Scientist: What is the target, and where is its binding site?

Colleague: It is a bacterial HMA domain-containing protein. The site spans a greasy N-terminal helix, nearby strands and part of another helix. Every structure and binding effect here is computed, not measured.

Scientist: The target sequence is: MTNFFLFQLIVFFISINSFAQTKSTKIIVDGVCMMCEERIEKNIIGLKGVKLANWNLENRILKLVYNEKKISLDEIHKFLASIGHDTNKEIASNQAYNLLDPCCQYRDVQVVKDHGLDRKPIHGSNKKEQ

The starting minibinder, with two helices, is: SEEDEEEALEFIRFLINLTILDIQALKEFIKENKGNPELVRLAIILTSINVTLNIPAIPRAIKIYIMLREFREYLEQQ

In round one, we swap binder leucine 42 to lysine and asparagine 50 to valine. Leu42 rests on target Phe5; Asn50 hydrogen-bonds to target Gln8 and touches Val11 and Phe12. What happens?

Colleague: The pair is predicted to be severely damaging, leaving no reliable binding pose. Valine cannot make those hydrogen bonds, and lysine probably suits an aromatic neighbour less well.

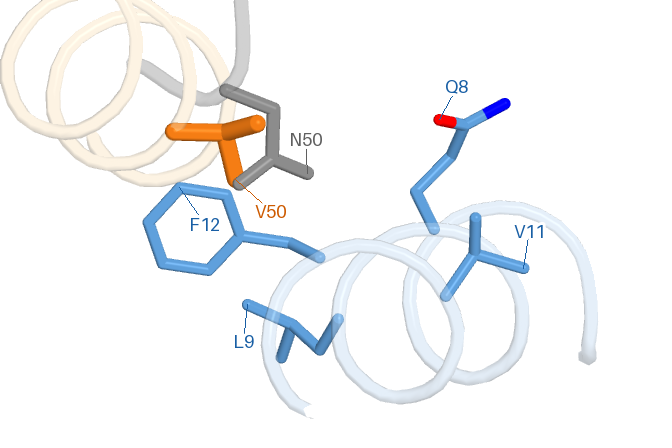
Asparagine 50 to valine near target Gln8, Val11 and Phe12, with old side chains gray, new ones orange and target residues blue. In every panel, a dashed line is a polar contact in that particular model; some don't hold up in repeat predictions, and the text doesn't count them.

Scientist: Round two takes alanine 25 to isoleucine, phenylalanine 29 to leucine and asparagine 50 to lysine. Ala25 meets target Phe4 and Phe7, Phe29 meets Phe4 and Phe5, and Asn50 bonds to Gln8.

Colleague: This is predicted to be damaging, and the placement becomes uncertain. Lysine may be too long to replace asparagine's bonds.

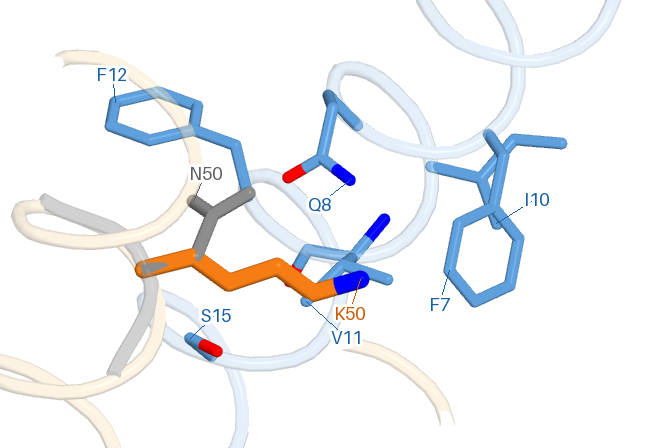
Asparagine 50 to lysine, overlaid on the earlier pose, near target Gln8 and Phe12.

Scientist: What about leucine 53 to phenylalanine, methionine 67 to glutamate and phenylalanine 71 to isoleucine? They touch target Phe12 and Ser15, Ser24 and Val65, and Leu52 and Asn54, respectively.

Colleague: That round is predicted to be very damaging. No dependable pose emerges, perhaps because glutamate puts charge against Val65.

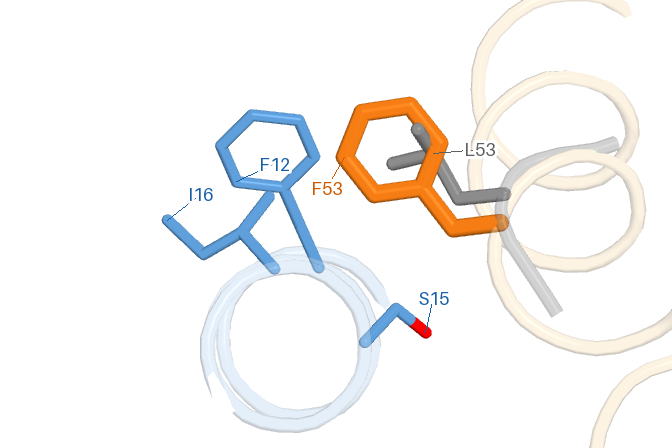
Leucine 53 to phenylalanine, overlaid on the earlier pose, near target Phe12 and Ser15.

Scientist: Round four swaps aspartate 4 to glutamate, leucine 39 to glutamate and alanine 43 to valine, beside target Lys51, Phe5 and Phe4 respectively.

Colleague: These are predicted to be heavily damaging, with no settled pose. Charge beside Phe5 or crowding at Phe4 could be responsible.

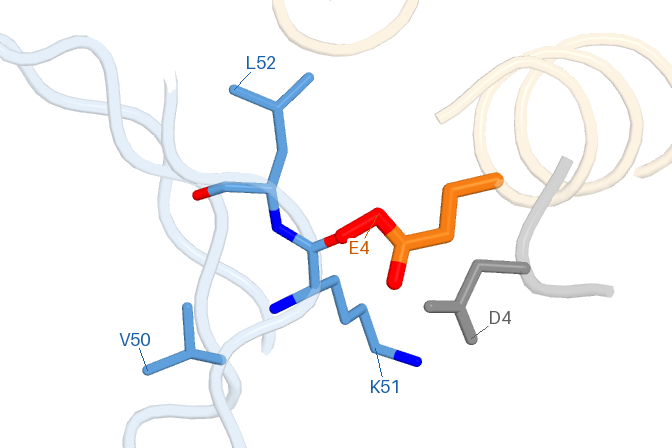
Aspartate 4 to glutamate beside target Lys51.

Scientist: And leucine 18 to phenylalanine with asparagine 54 to proline? Leu18 contacts target Val11 and Ile14; Asn54 hydrogen-bonds to target Ser15.

Colleague: Again the result is predicted to be severely damaging, and docking is unreliable. Proline cannot keep that bond and may kink the helix.

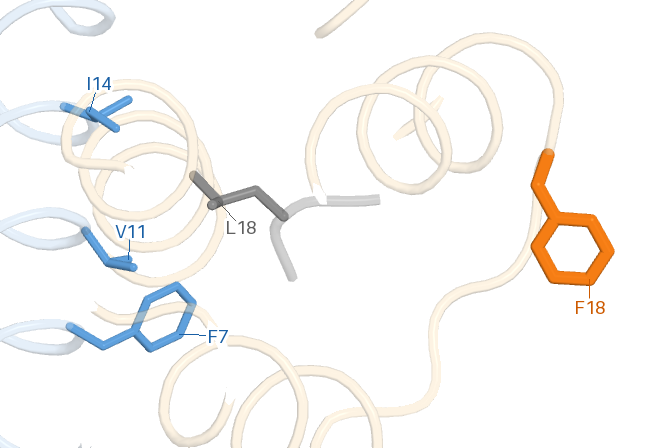
Leucine 18 to phenylalanine, overlaid on the earlier pose, near target Val11 and Ile14.

Scientist: Round six brings proline 37 to glutamate and arginine 60 to lysine. Pro37 has no lasting target contact; Arg60 grazes target Phe19 and Ala20.

Colleague: The pair is predicted to be advantageous and enters the working design. Lys60 lies against Phe19, probably through its carbon chain. Glu37 stays off the target but might steady its helix.

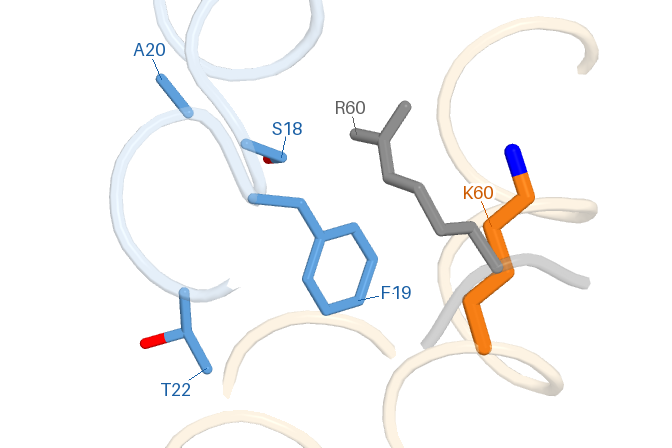
Arginine 60 to lysine near target Phe19 and Ala20.

Scientist: Next come leucine 42 to phenylalanine, leucine 46 to aspartate and methionine 67 to asparagine. Both leucines touch target Phe5, and Met67 touches Ser24 and Val65.

Colleague: Together they are predicted to be very damaging. No trustworthy pose remains; aspartate and asparagine probably cover nonpolar partners poorly.

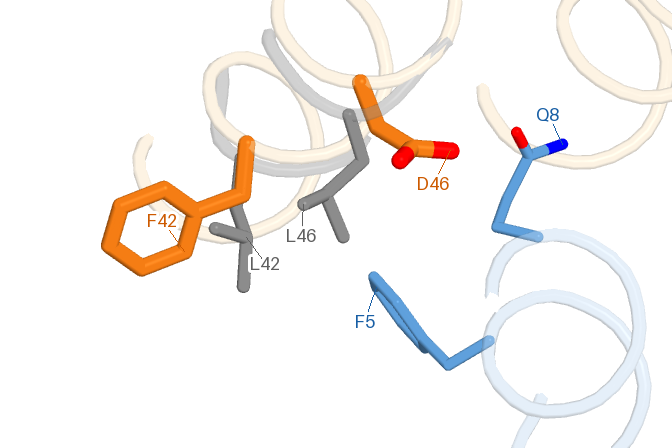
Leucine 46 to aspartate and leucine 42 to phenylalanine, overlaid on the earlier pose, near target Phe5 and Gln8.

Scientist: Round eight tries phenylalanine 29 to tyrosine, isoleucine 64 to methionine and methionine 67 to lysine. Phe29 covers target Met1, Phe4 and Phe5, Ile64 meets Thr22, and Met67 meets Ser24 and Val65.

Colleague: The set is predicted to be damaging. Tyr29 keeps those partners, but Met64 and Lys67 only brush target Val65 and Leu52. Looser strand packing seems to outweigh a new hydrogen bond from binder Tyr74 to target Glu41.

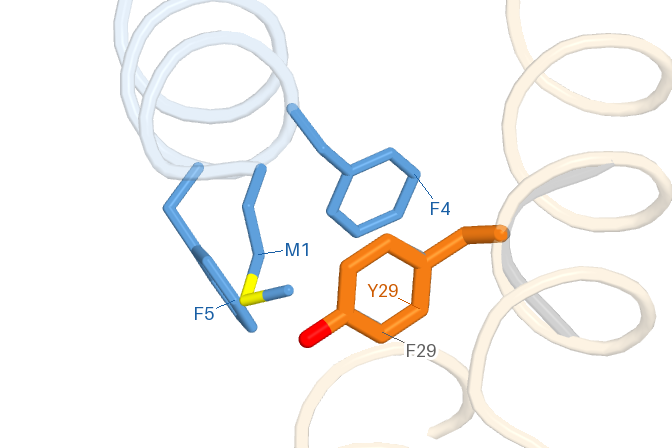
Phenylalanine 29 to tyrosine, with the old binder overlaid on the new pose, near target Met1, Phe4 and Phe5.

Scientist: How do alanine 25 to arginine, leucine 26 to tryptophan and asparagine 50 to valine fare? The first two sit against target Phe4, Ala25 also against Phe7, while Asn50 bonds to Gln8.

Colleague: They are predicted to be severely damaging, with no credible pose. Bulk may crowd Phe4, and valine again lacks the bonding amide.

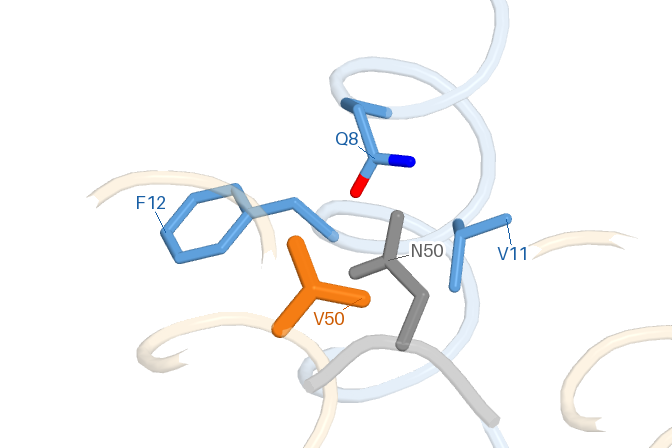
Asparagine 50 to valine near target Gln8, Val11 and Phe12.

Scientist: Round ten swaps leucine 46 to threonine, phenylalanine 71 to tyrosine and leucine 75 to lysine. Leu46 touches target Phe5, Phe71 touches Leu52, and Leu75 has no stable partner.

Colleague: All three join the working design, since the combination is predicted to be advantageous. Thr46 meets target Gln8, Tyr71 keeps Leu52 and hydrogen-bonds to the Ala53 backbone, and Lys75 forms a salt bridge with Glu41. Well-matched polar partners plausibly explain the gain.

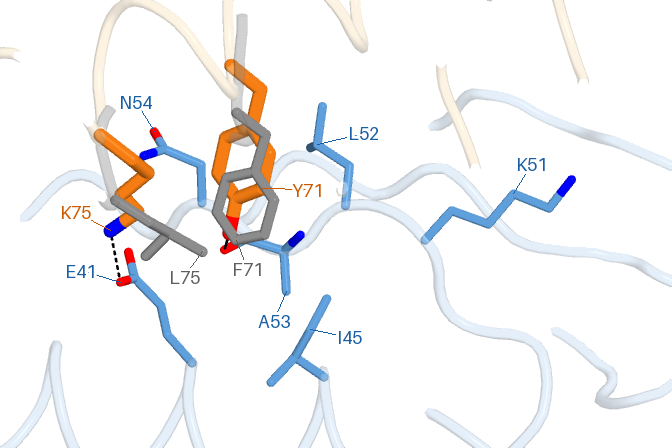
Phenylalanine 71 to tyrosine and leucine 75 to lysine near target Glu41, Leu52 and Ala53.

Scientist: Now consider aspartate 4 to glutamate, phenylalanine 29 to leucine and isoleucine 49 to phenylalanine. They contact target Lys51, Phe4 and Phe5, and Phe12, respectively.

Colleague: That is predicted to be damaging. Glu4 and Phe49 keep their partners, but Leu29 loses Phe5, as does binder Ala43. Leucine may be too small to span both target rings.

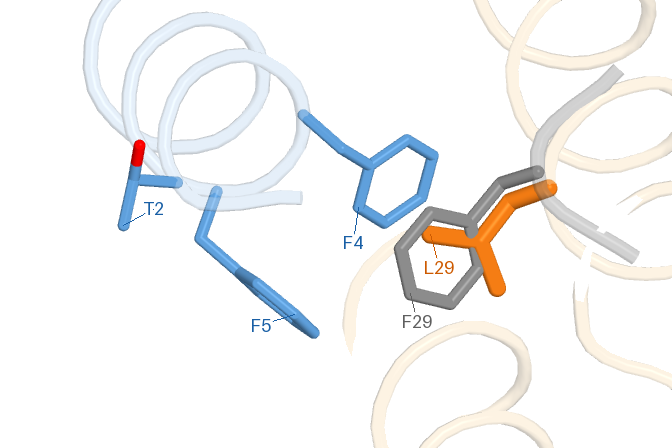
Phenylalanine 29 to leucine near target Phe4 and Phe5.

Scientist: Round twelve has alanine 25 to methionine and proline 56 to leucine. Ala25 touches target Phe4 and Phe7; Pro56 has no regular target contact.

Colleague: The swaps are predicted to be tolerated but neutral, so the working design stands. Met25 meets the same rings, suggesting room for a flexible chain, and Leu56 gains no partner.

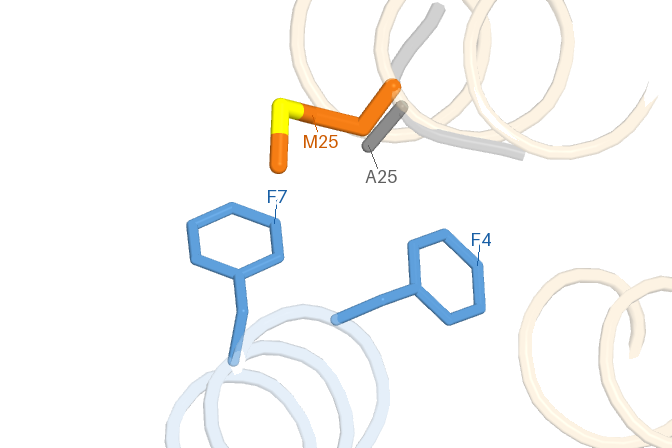
Alanine 25 to methionine near target Phe4 and Phe7.

Scientist: What of leucine 42 to glutamine, alanine 43 to isoleucine and leucine 68 to valine? Leu42 touches target Phe5, Ala43 touches Phe4 and Phe5, and Leu68 touches Lys51, Leu52 and Val65.

Colleague: This round is predicted to be heavily damaging, leaving the pose unresolved. Isoleucine may overfill a tight spot while valine falls short of the strands.

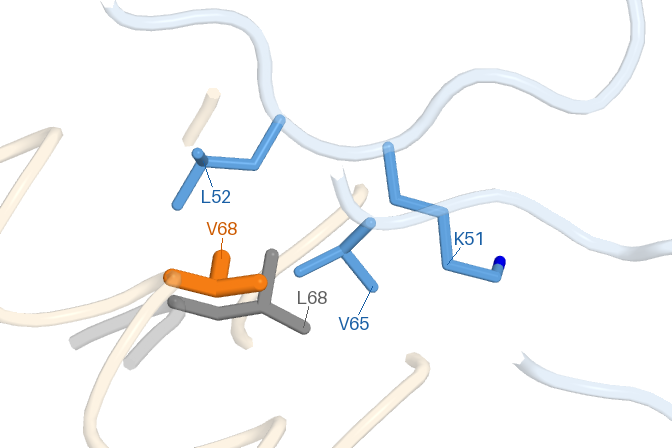
Leucine 68 to valine near target Lys51, Leu52 and Val65.

Scientist: Round fourteen takes leucine 39 to phenylalanine, asparagine 50 to methionine and tyrosine 71 to histidine. Leu39 meets target Phe5, Asn50 bonds to Gln8, and Tyr71 to the Ala53 backbone.

Colleague: The trio is predicted to be very damaging, with no convincing pose. Both polar anchors are probably disrupted.

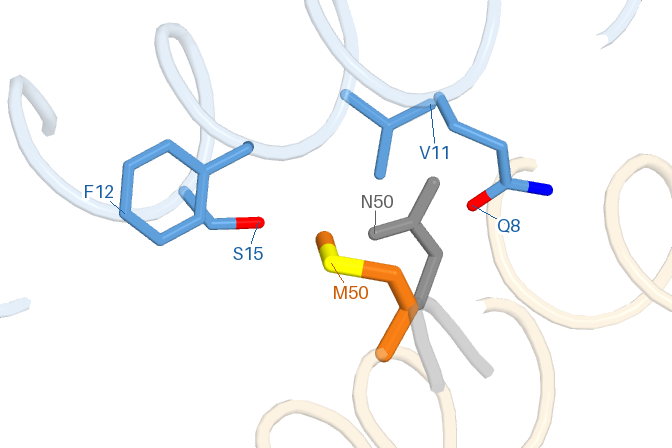
Asparagine 50 to methionine near target Gln8, Val11 and Phe12.

Scientist: And phenylalanine 11 to leucine, phenylalanine 14 to leucine and methionine 67 to glutamine? They touch target Ser18, Ile14, and Ser24 and Val65, respectively.

Colleague: They are predicted to be damaging. Both leucines hardly reach their partners, and Gln67 hydrogen-bonds to Ser24 but loses Val65. The bond apparently cannot repay the lost packing.

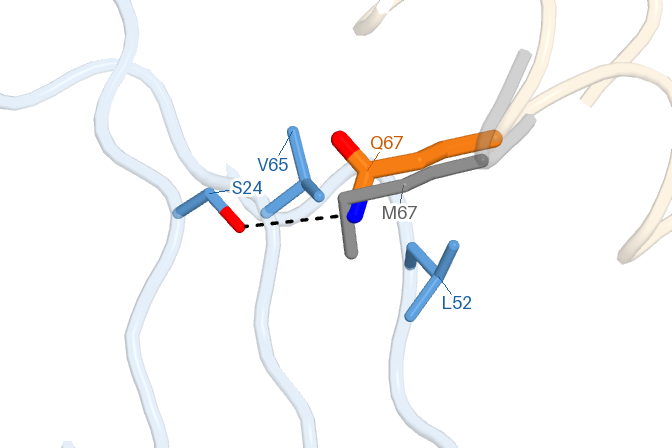
Methionine 67 to glutamine near target Ser24 and Val65.

Scientist: Round sixteen swaps phenylalanine 11 to glutamate, proline 56 to leucine and arginine 69 to lysine. Only Phe11 has a steady partner, target Ser18.

Colleague: This is predicted to be advantageous, and the working design takes all three. Glu11 just skims Ser18, and the others stay off the target. Binder Tyr71 gains target Ile45 while binder Ile49 loses Phe12. These contacts don't clearly explain the gain.

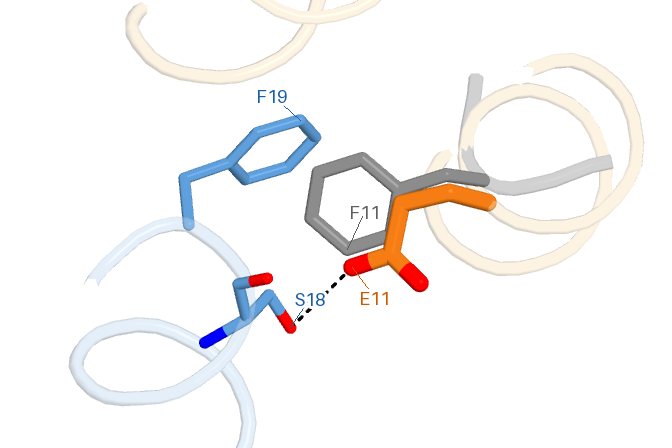
Phenylalanine 11 to glutamate near target Ser18 and Phe19.

Scientist: What about aspartate 4 to methionine and leucine 26 to lysine? Asp4 rests on target Lys51; Leu26 grazes target Phe4.

Colleague: The pair is predicted to be severely damaging. Both contacts persist, but binder Glu7 loses its salt bridge to Lys51, and Ala43 loses target Phe5. Despite some new contacts elsewhere, removing an acid near Lys51 may be costly.

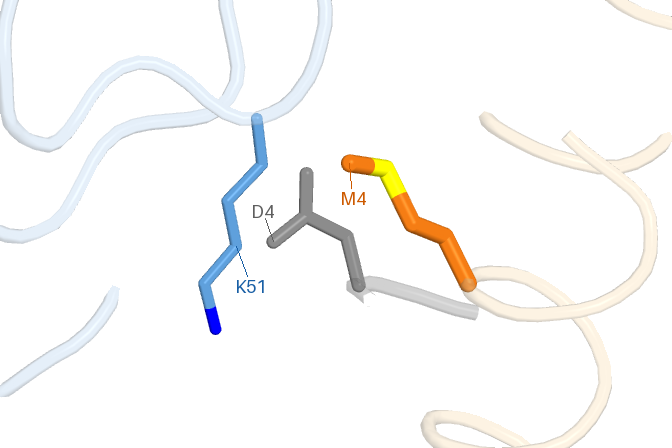
Aspartate 4 to methionine beside target Lys51.

Scientist: Which design comes out best?

Colleague: The one combining rounds six, ten and sixteen, predicted to bind far better than the start: SEEDEEEALEEIRFLINLTILDIQALKEFIKENKGNEELVRLAIITTSINVTLNILAIPKAIKIYIMLKEYREYKEQQ

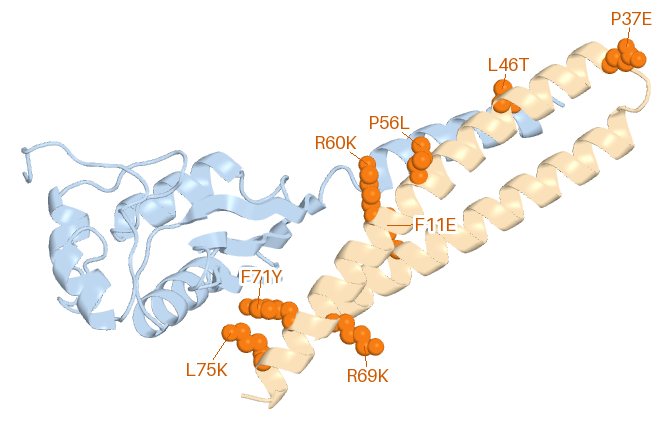
The final complex, with the target pale blue, the binder pale orange and changed side chains as orange spheres.

Scientist: So what does this target want?

Colleague: Swaps always come in groups, so individual roles are inferred. The predictions favor nonpolar cover for target Phe4, Phe5 and Phe7 from binder Ala25, Phe29, Leu39, Leu42 and a small Ala43. Binder Phe14, Leu18 and Leu53 continue along that helix, while Ile64, Met67 and Leu68 cover the strands.

They also favor matched polar groups: binder Asp22, Thr46 and Asn50 at target Gln8, Asn54 at Ser15, Tyr71 at the Ala53 backbone, Lys75 at Glu41, and acidic Asp4 and Glu7 near Lys51. They disfavor replacing Asn50, adding charge beside Phe5, branching at binder position 43, and putting polar side chains at position 67.